# A helical minibinder for a secreted Puccinia protein

Let's begin with a lysine. It sits on a helix of our target, a secreted protein from the rust fungus Puccinia, and three acidic side chains of the starting binder gather around it. Every structure and outcome here is a model's prediction, plausible but untested by experiment.

The target, possibly one domain of the protein: MQFLGISKGSLVVSMYLIVACTANTPYFECSTYPYCVTKDISVSPMKYNFLWATPTLATDTWTCNGALLHACCVHPTGFLNARKHKRPLILDSNQFYNTFQCTEV

Our 75-residue starting binder: SNEELKLLIKTLKYLVKFTYDWLIYLIKQLKELKKQGGGSPEIKKKIKETKEDIKDSKEDLIKFIIFYIIALKNQ

Backbone model:
């Protein structure tokens, strides 16, 4: 049996958990090709270093470790080819935004 | 755990999908490069690199499909 006071306490905890999940999680939505990236703004044009995005059990939802940036690309990249050869996939801004139609999300 | 296996299966499914889609992209890219003709050394180099990437992606696709099937068998 739930009383109004118990419901208010449950609502506050539930709202806190929802805000904590959305504010503090590295989760992002991408229905196409998700990646985790680092951005080197010390060079011109800027360069994006691509890393693997980890799937979650939620639909079209991905996670990145640490402070990695979230990228969602319309087209697939050669990320797996680069990893097979033990080299990073690094794209400049033109490749990121235009060739593969990626966005930071 | 059961959740870890579910994530592994989902990861392998995406690896298969991403590798297949990239393979299709490379095949289209190779056709486009061949239409430009092999006139410039830059185009010839790109054709060679694209062929190598296609070979690698086919090998990876086969591996990911096998791992996917094995993971499903353990479900």

That lysine is target K84. The binder's second helix faces it and its neighbors N81 and H85, while the first runs from target L57, past Y33, to F100.

## F18M+T19A

On the first helix, binder F18 rests against target Y33 and P34, and T19 grazes target L80. If we introduce F18M+T19A, what we see is tighter predicted binding, so we keep both. M18 meets target Y35 and L80, while A19 still just brushes L80. Flexible methionine may settle well here, though the two mutations share the credit.

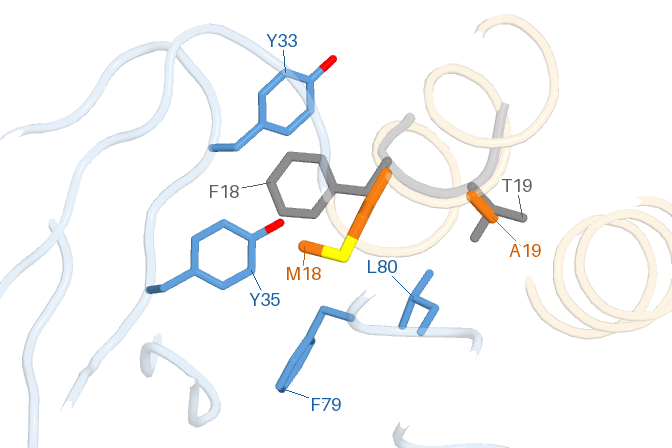
F18M+T19A near target Y33, Y35 and L80, with old side chains gray, new ones orange and target residues blue. Dashes in these pictures mark polar contacts in a single prediction; a bond that most other predictions lack is treated as absent in the text.

## W22D+N74Q

Binder W22 lies across target P76, T77, G78 and F100 and hydrogen-bonds to N81; binder N74 has no lasting contact. Against the best design so far, W22D+N74Q is computed to be far worse. The model cannot place it confidently, probably because a small acid cannot replace that broad ring.

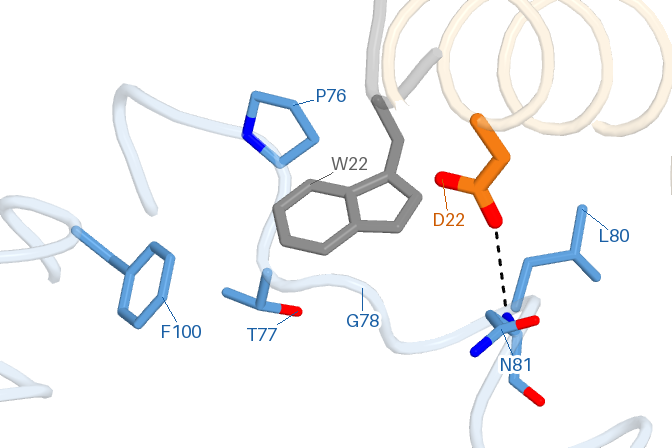
W22D beside target P76, G78, N81 and F100.

## W22E+N74Q

Now take a longer acid at the same tryptophan, again changing the non-contacting N74. Predicted binding, given W22E+N74Q, drops sharply. E22 hydrogen-bonds to the target backbone from G78 to N81 but leaves P76, T77 and F100. Those bonds apparently cannot repay the lost packing.

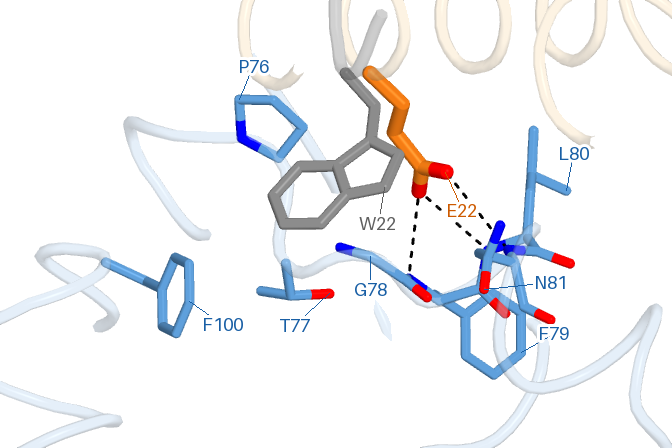
W22E with target G78, F79, L80 and N81.

## E4S+L7S

Binder L7 leans on target T56 and L57, while E4 makes no steady contact. With E4S+L7S, we see looser predicted binding. Neither serine holds onto the target, suggesting that this loop needs leucine's nonpolar reach.

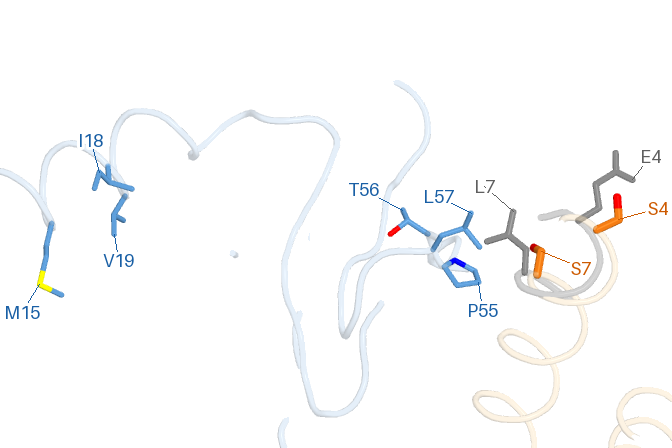
E4S+L7S near target P55, T56 and L57.

## Y14K+D56H

Binder Y14 touches target P34 and W62 and hydrogen-bonds to the P34 backbone. Binder D56 lies against target K84 and bonds to H85. The model rates Y14K+D56H far below the best design so far. K14 keeps the packing and bonds to the backbone of target S31 and T32, but H56 loses the H85 bond. Removing an acid beside K84 may also hurt.

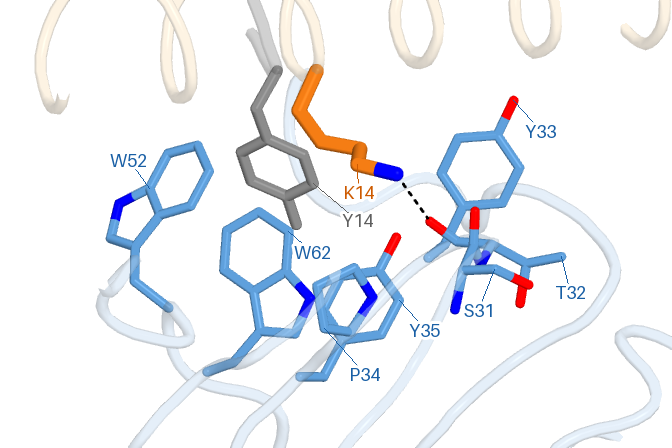
Y14K among target S31, T32, P34 and W62.

## M18F+W22E

Binder M18 contacts target Y35 and L80, and W22 covers the P76 loop. Given M18F+W22E, predicted binding falls steeply, and no reliable pose emerges. Restoring the phenylalanine does not appear to make up for the missing tryptophan.

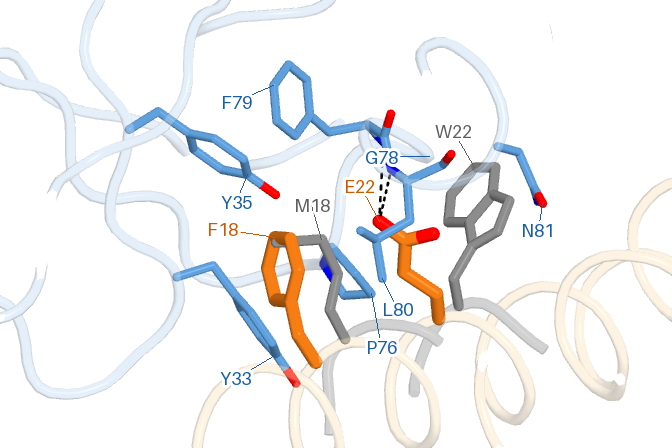
M18F+W22E near target Y33, Y35, G78 and L80.

## T11I+W22E

Binder T11 only skims target P55, while W22 reaches target F100. If we introduce T11I+W22E, we see much looser predicted binding. The pose shifts, I11 packs against target Y16 and P55, and E22 again bonds to backbone. The loss of W22 is the likely common thread.

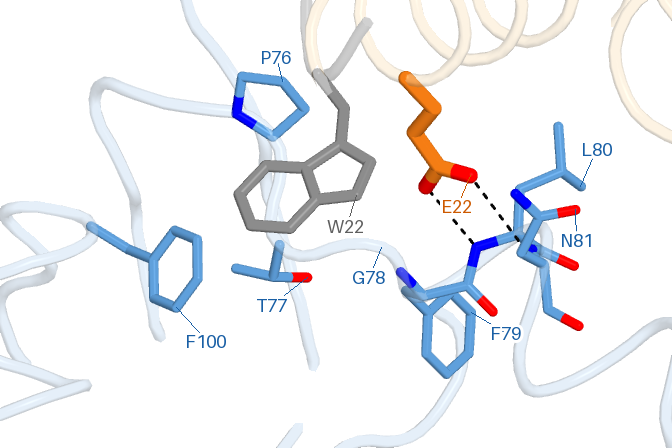
W22E beside target F79, L80, N81 and F100.

## A19Y+D56Q

Binder A19 brushes target L80, and D56 engages target K84 and H85. Compared with the best design so far, A19Y+D56Q is predicted to be far worse. With no trustworthy pose, we can only guess: tyrosine may crowd the interface, or glutamine may lack a needed charge.

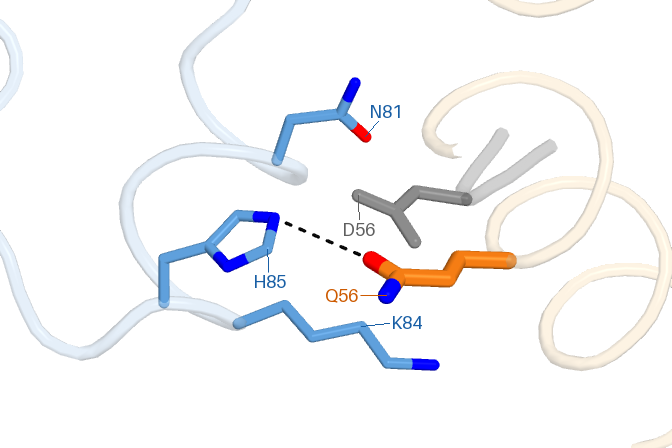
D56Q near target N81, K84 and H85.

## K6E+Y25W

Binder K6 touches target L57, and Y25 has no steady partner. Predicted binding, given K6E+Y25W, rises, and we carry both forward. E6 still touches L57, while W25 reaches target H75, T99 and F100. The larger ring plausibly extends the surface that W22 covers, although this trial does not isolate it.

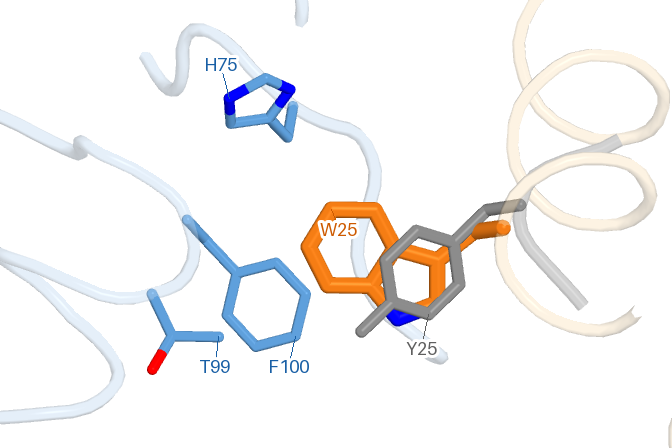
Y25W with target H75, T99 and F100.

## E3I+K17R+E59D+F64H

Binder E3 touches target L57, K17 hydrogen-bonds to target Y33, E59 forms a salt bridge with target K84, and F64 grazes target L80. Introduce E3I+K17R+E59D+F64H, and predicted binding loosens. I3 keeps its contact and R17 bonds to the backbone of target S31 and T32, but H64 loses touch. D59 loses the salt bridge, perhaps because aspartate is one carbon too short.

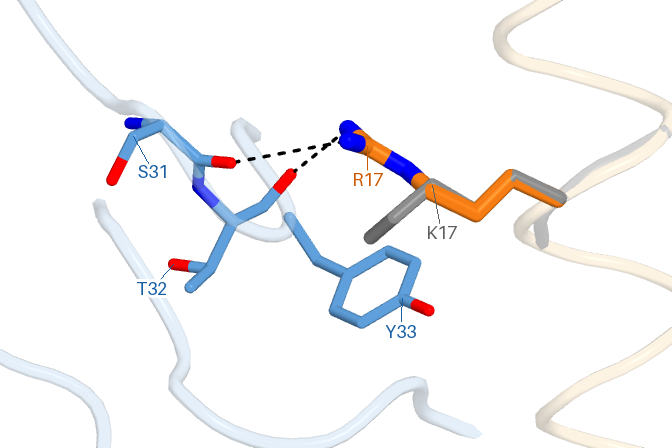
K17R beside target S31, T32 and Y33.

## M18E+W22N+D53N+S57D

Binder M18 and W22 pack in the middle of the site, while D53 and S57 meet target N81. The model puts M18E+W22N+D53N+S57D far behind the best design so far and finds no convincing pose. Making two large nonpolar side chains polar is the likeliest cause.

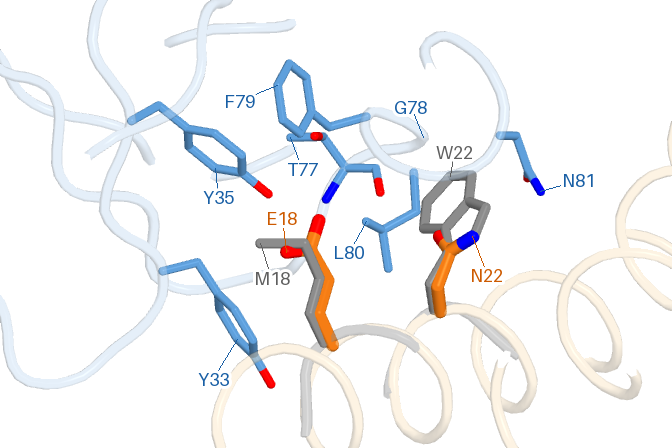
M18E+W22N, laid onto the earlier pose, near target Y35, G78 and L80.

## L7N+E59D

Binder L7 sits on target T56 and L57, and E59 pairs with target K84. Given L7N+E59D, predicted binding drops a long way. N7 hardly reaches L57 and D59 hardly reaches K84, so the binder seems to slacken its hold in two places.

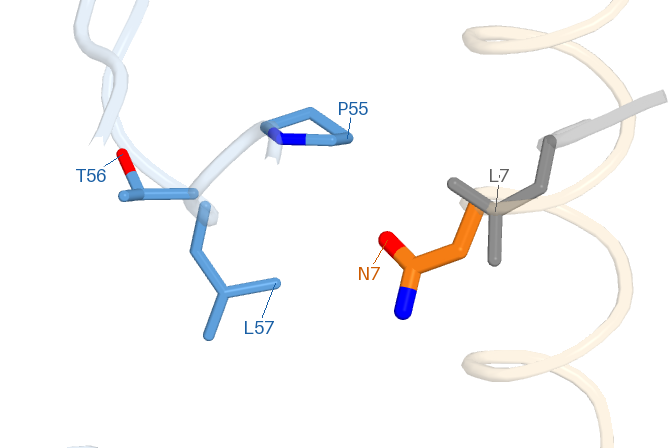
L7N near target P55, T56 and L57.

## M18N+D56W

Binder M18 lies against target Y35 and L80, and D56 bonds to target H85. With M18N+D56W, we see far looser predicted binding. N18 touches target Y33 and L80, and W56 rests on K84 and H85 without the hydrogen bond. A polar amide in nonpolar surroundings and a missing acid could both contribute.

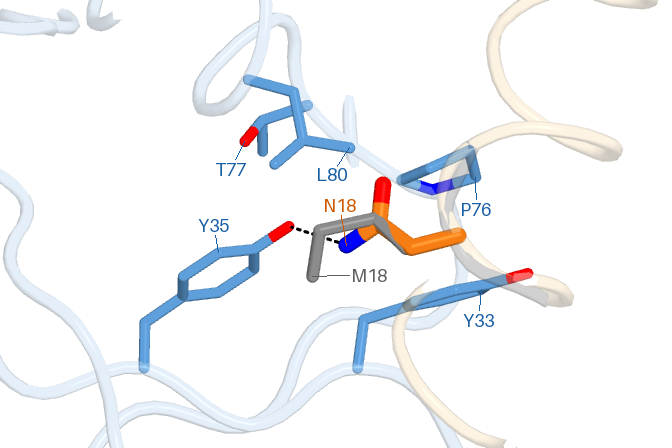
M18N among target Y33, Y35 and L80.

## E3Q+Y14E+S57N+D60S

Binder E3 touches target L57, and Y14 meets target P34 and W62. Binder S57 hydrogen-bonds to target N81, and D60 pairs with target K84. Against the best design so far, E3Q+Y14E+S57N+D60S is computed to be worse. Q3 keeps L57 and E14 keeps only W62, while N57 and S60 give up their bonds. Those losses probably outweigh a few new backbone bonds elsewhere.

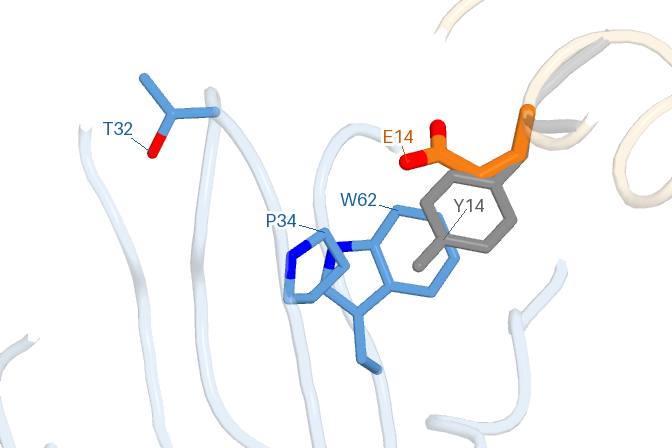
Y14E with target T32, P34 and W62.

## D21L+S57L

Binder D21 touches target Y33 and P76, hydrogen-bonding to Y33, and binder S57 bonds to target N81. Predicted binding, given D21L+S57L, falls sharply. The first leucine keeps the packing and the second finds target L80, but neither side chain can hydrogen-bond. The binder's E59 salt bridge goes too. These spots seem to want polar partners.

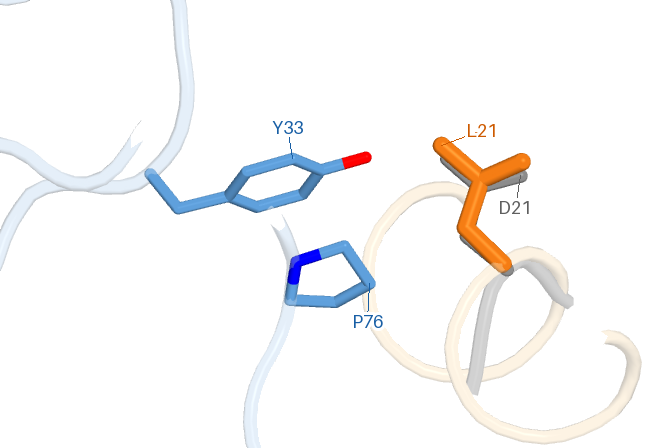
D21L beside target Y33 and P76.

## K17N+M18F

Binder K17 bonds to target Y33, and M18 contacts target Y35 and L80. If we introduce K17N+M18F, predicted binding holds about steady, so we keep neither. N17 makes a backbone hydrogen bond with Y33, and F18 adds target Y33 and P76 to its packing. Binder K10 and Y14 each lose a hydrogen bond, which may offset that gain.

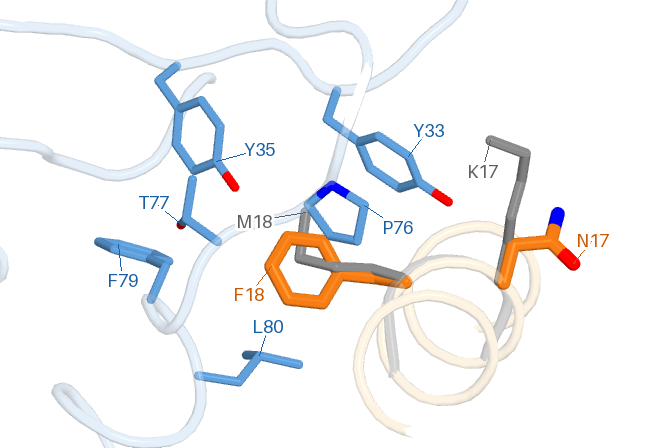
K17N+M18F near target Y33, Y35, P76 and L80.

## E6I+K10Y+Y14W+K17S

Binder E6 touches target L57, and K10 bonds to the backbone of target T56, L57 and A58. Binder Y14 meets target P34 and W62, and K17 meets Y33. The model rates E6I+K10Y+Y14W+K17S about level with the best design so far, which stays. I6 and Y10 rest on L57, S17 makes a backbone bond with Y33, and W14 also reaches target W52 and A53. Extra packing may be balancing lost hydrogen bonds.

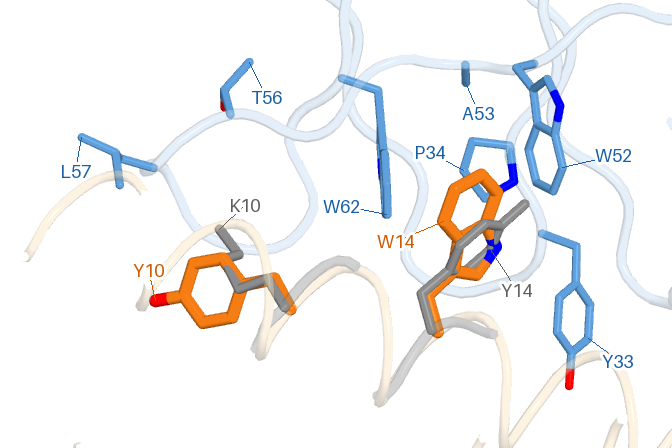
K10Y+Y14W with target P34, W52, L57 and W62.

## T11Q+Y14Q+L23K+D53N

Binder T11 skims target P55, Y14 meets target P34 and W62, L23 has no lasting contact, and D53 touches target N81. Given T11Q+Y14Q+L23K+D53N, predicted binding rises, and we keep all four. Q11 packs against P55, and Q14 holds W62 while bonding to the target's T32 backbone. N53 stays on N81, and K23 remains unengaged. Binder K17 now bonds to the backbone of target S31 and T32, and binder F64 meets L80. Similar backbone bonds appeared in weaker variants, so the contacts do not fully explain the gain.

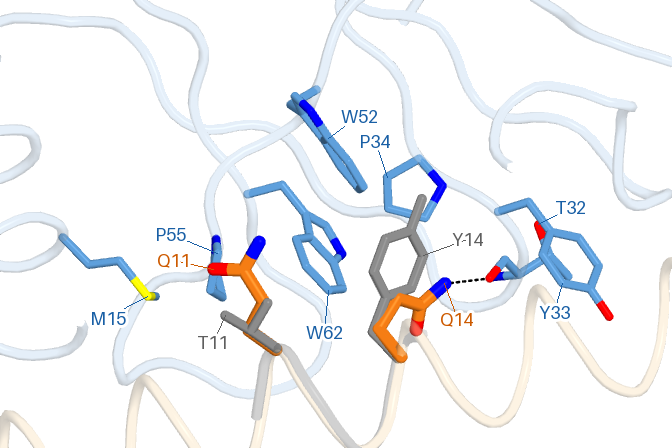
T11Q+Y14Q near target T32, P55 and W62.

## K10D+D56E

Binder K10 hydrogen-bonds to the backbone of target T56 and L57, and binder D56 engages target K84 and H85. With K10D+D56E, we see much looser predicted binding and no dependable pose. Aspartate cannot donate lysine's hydrogen bonds, and the longer glutamate may fit poorly beside H85.

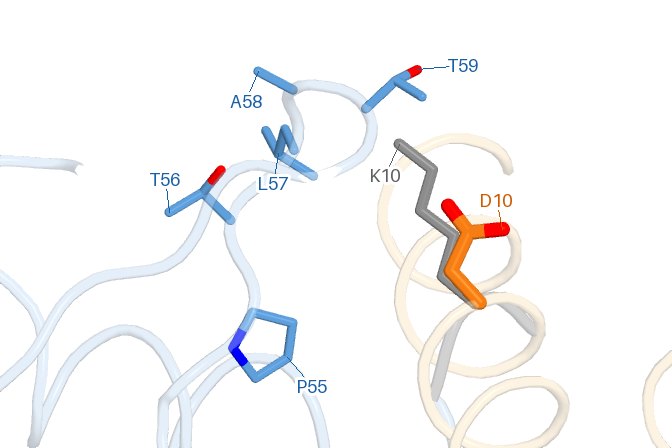
K10D beside target T56, L57 and A58.

## What this target wants

The best design overall carries F18M+T19A, K6E+Y25W and T11Q+Y14Q+L23K+D53N. It is predicted to bind far better than the start, with a confidently modelled interface.

Its sequence: SNEELELLIKQLKQLVKMAYDWKIWLIKQLKELKKQGGGSPEIKKKIKETKENIKDSKEDLIKFIIFYIIALKNQ

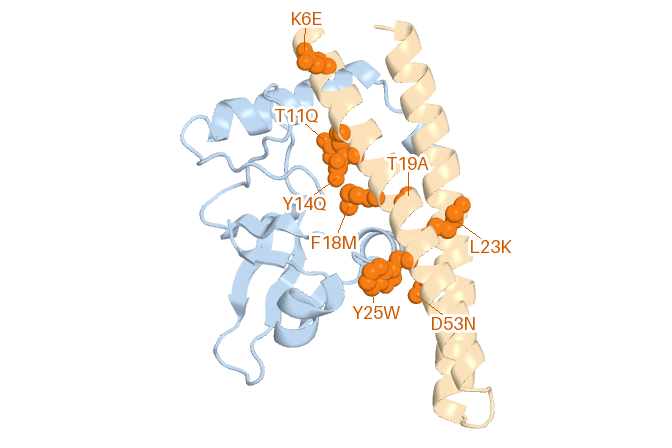
The final complex, with the target pale blue, the binder pale orange and mutated side chains as orange spheres.

Every trial combines mutations, so our lessons are inferences. On the first helix, the predictions favor tryptophan at binder position 22, over the target's P76 loop, and another at 25, toward H75 and F100. They favor methionine or phenylalanine at 18, against target Y35 and L80, leucine at 7, against target T56 and L57, and aspartate at 21, bonding to target Y33. Binder position 14 accommodates glutamine or an aromatic ring, and position 10 lysine or, in one combination, tyrosine.

On the second helix, the predictions favor binder D56, E59 and D60 around target K84 and H85, with a small serine at 57 bonding to target N81.

What should we avoid? Variants fare worse in the model when they put polar residues at binder positions 7, 18 or 22, charges at 14, an acid at 10 or bulk at 19. The same goes for shortening E59 or replacing D21, D56, S57 or D60.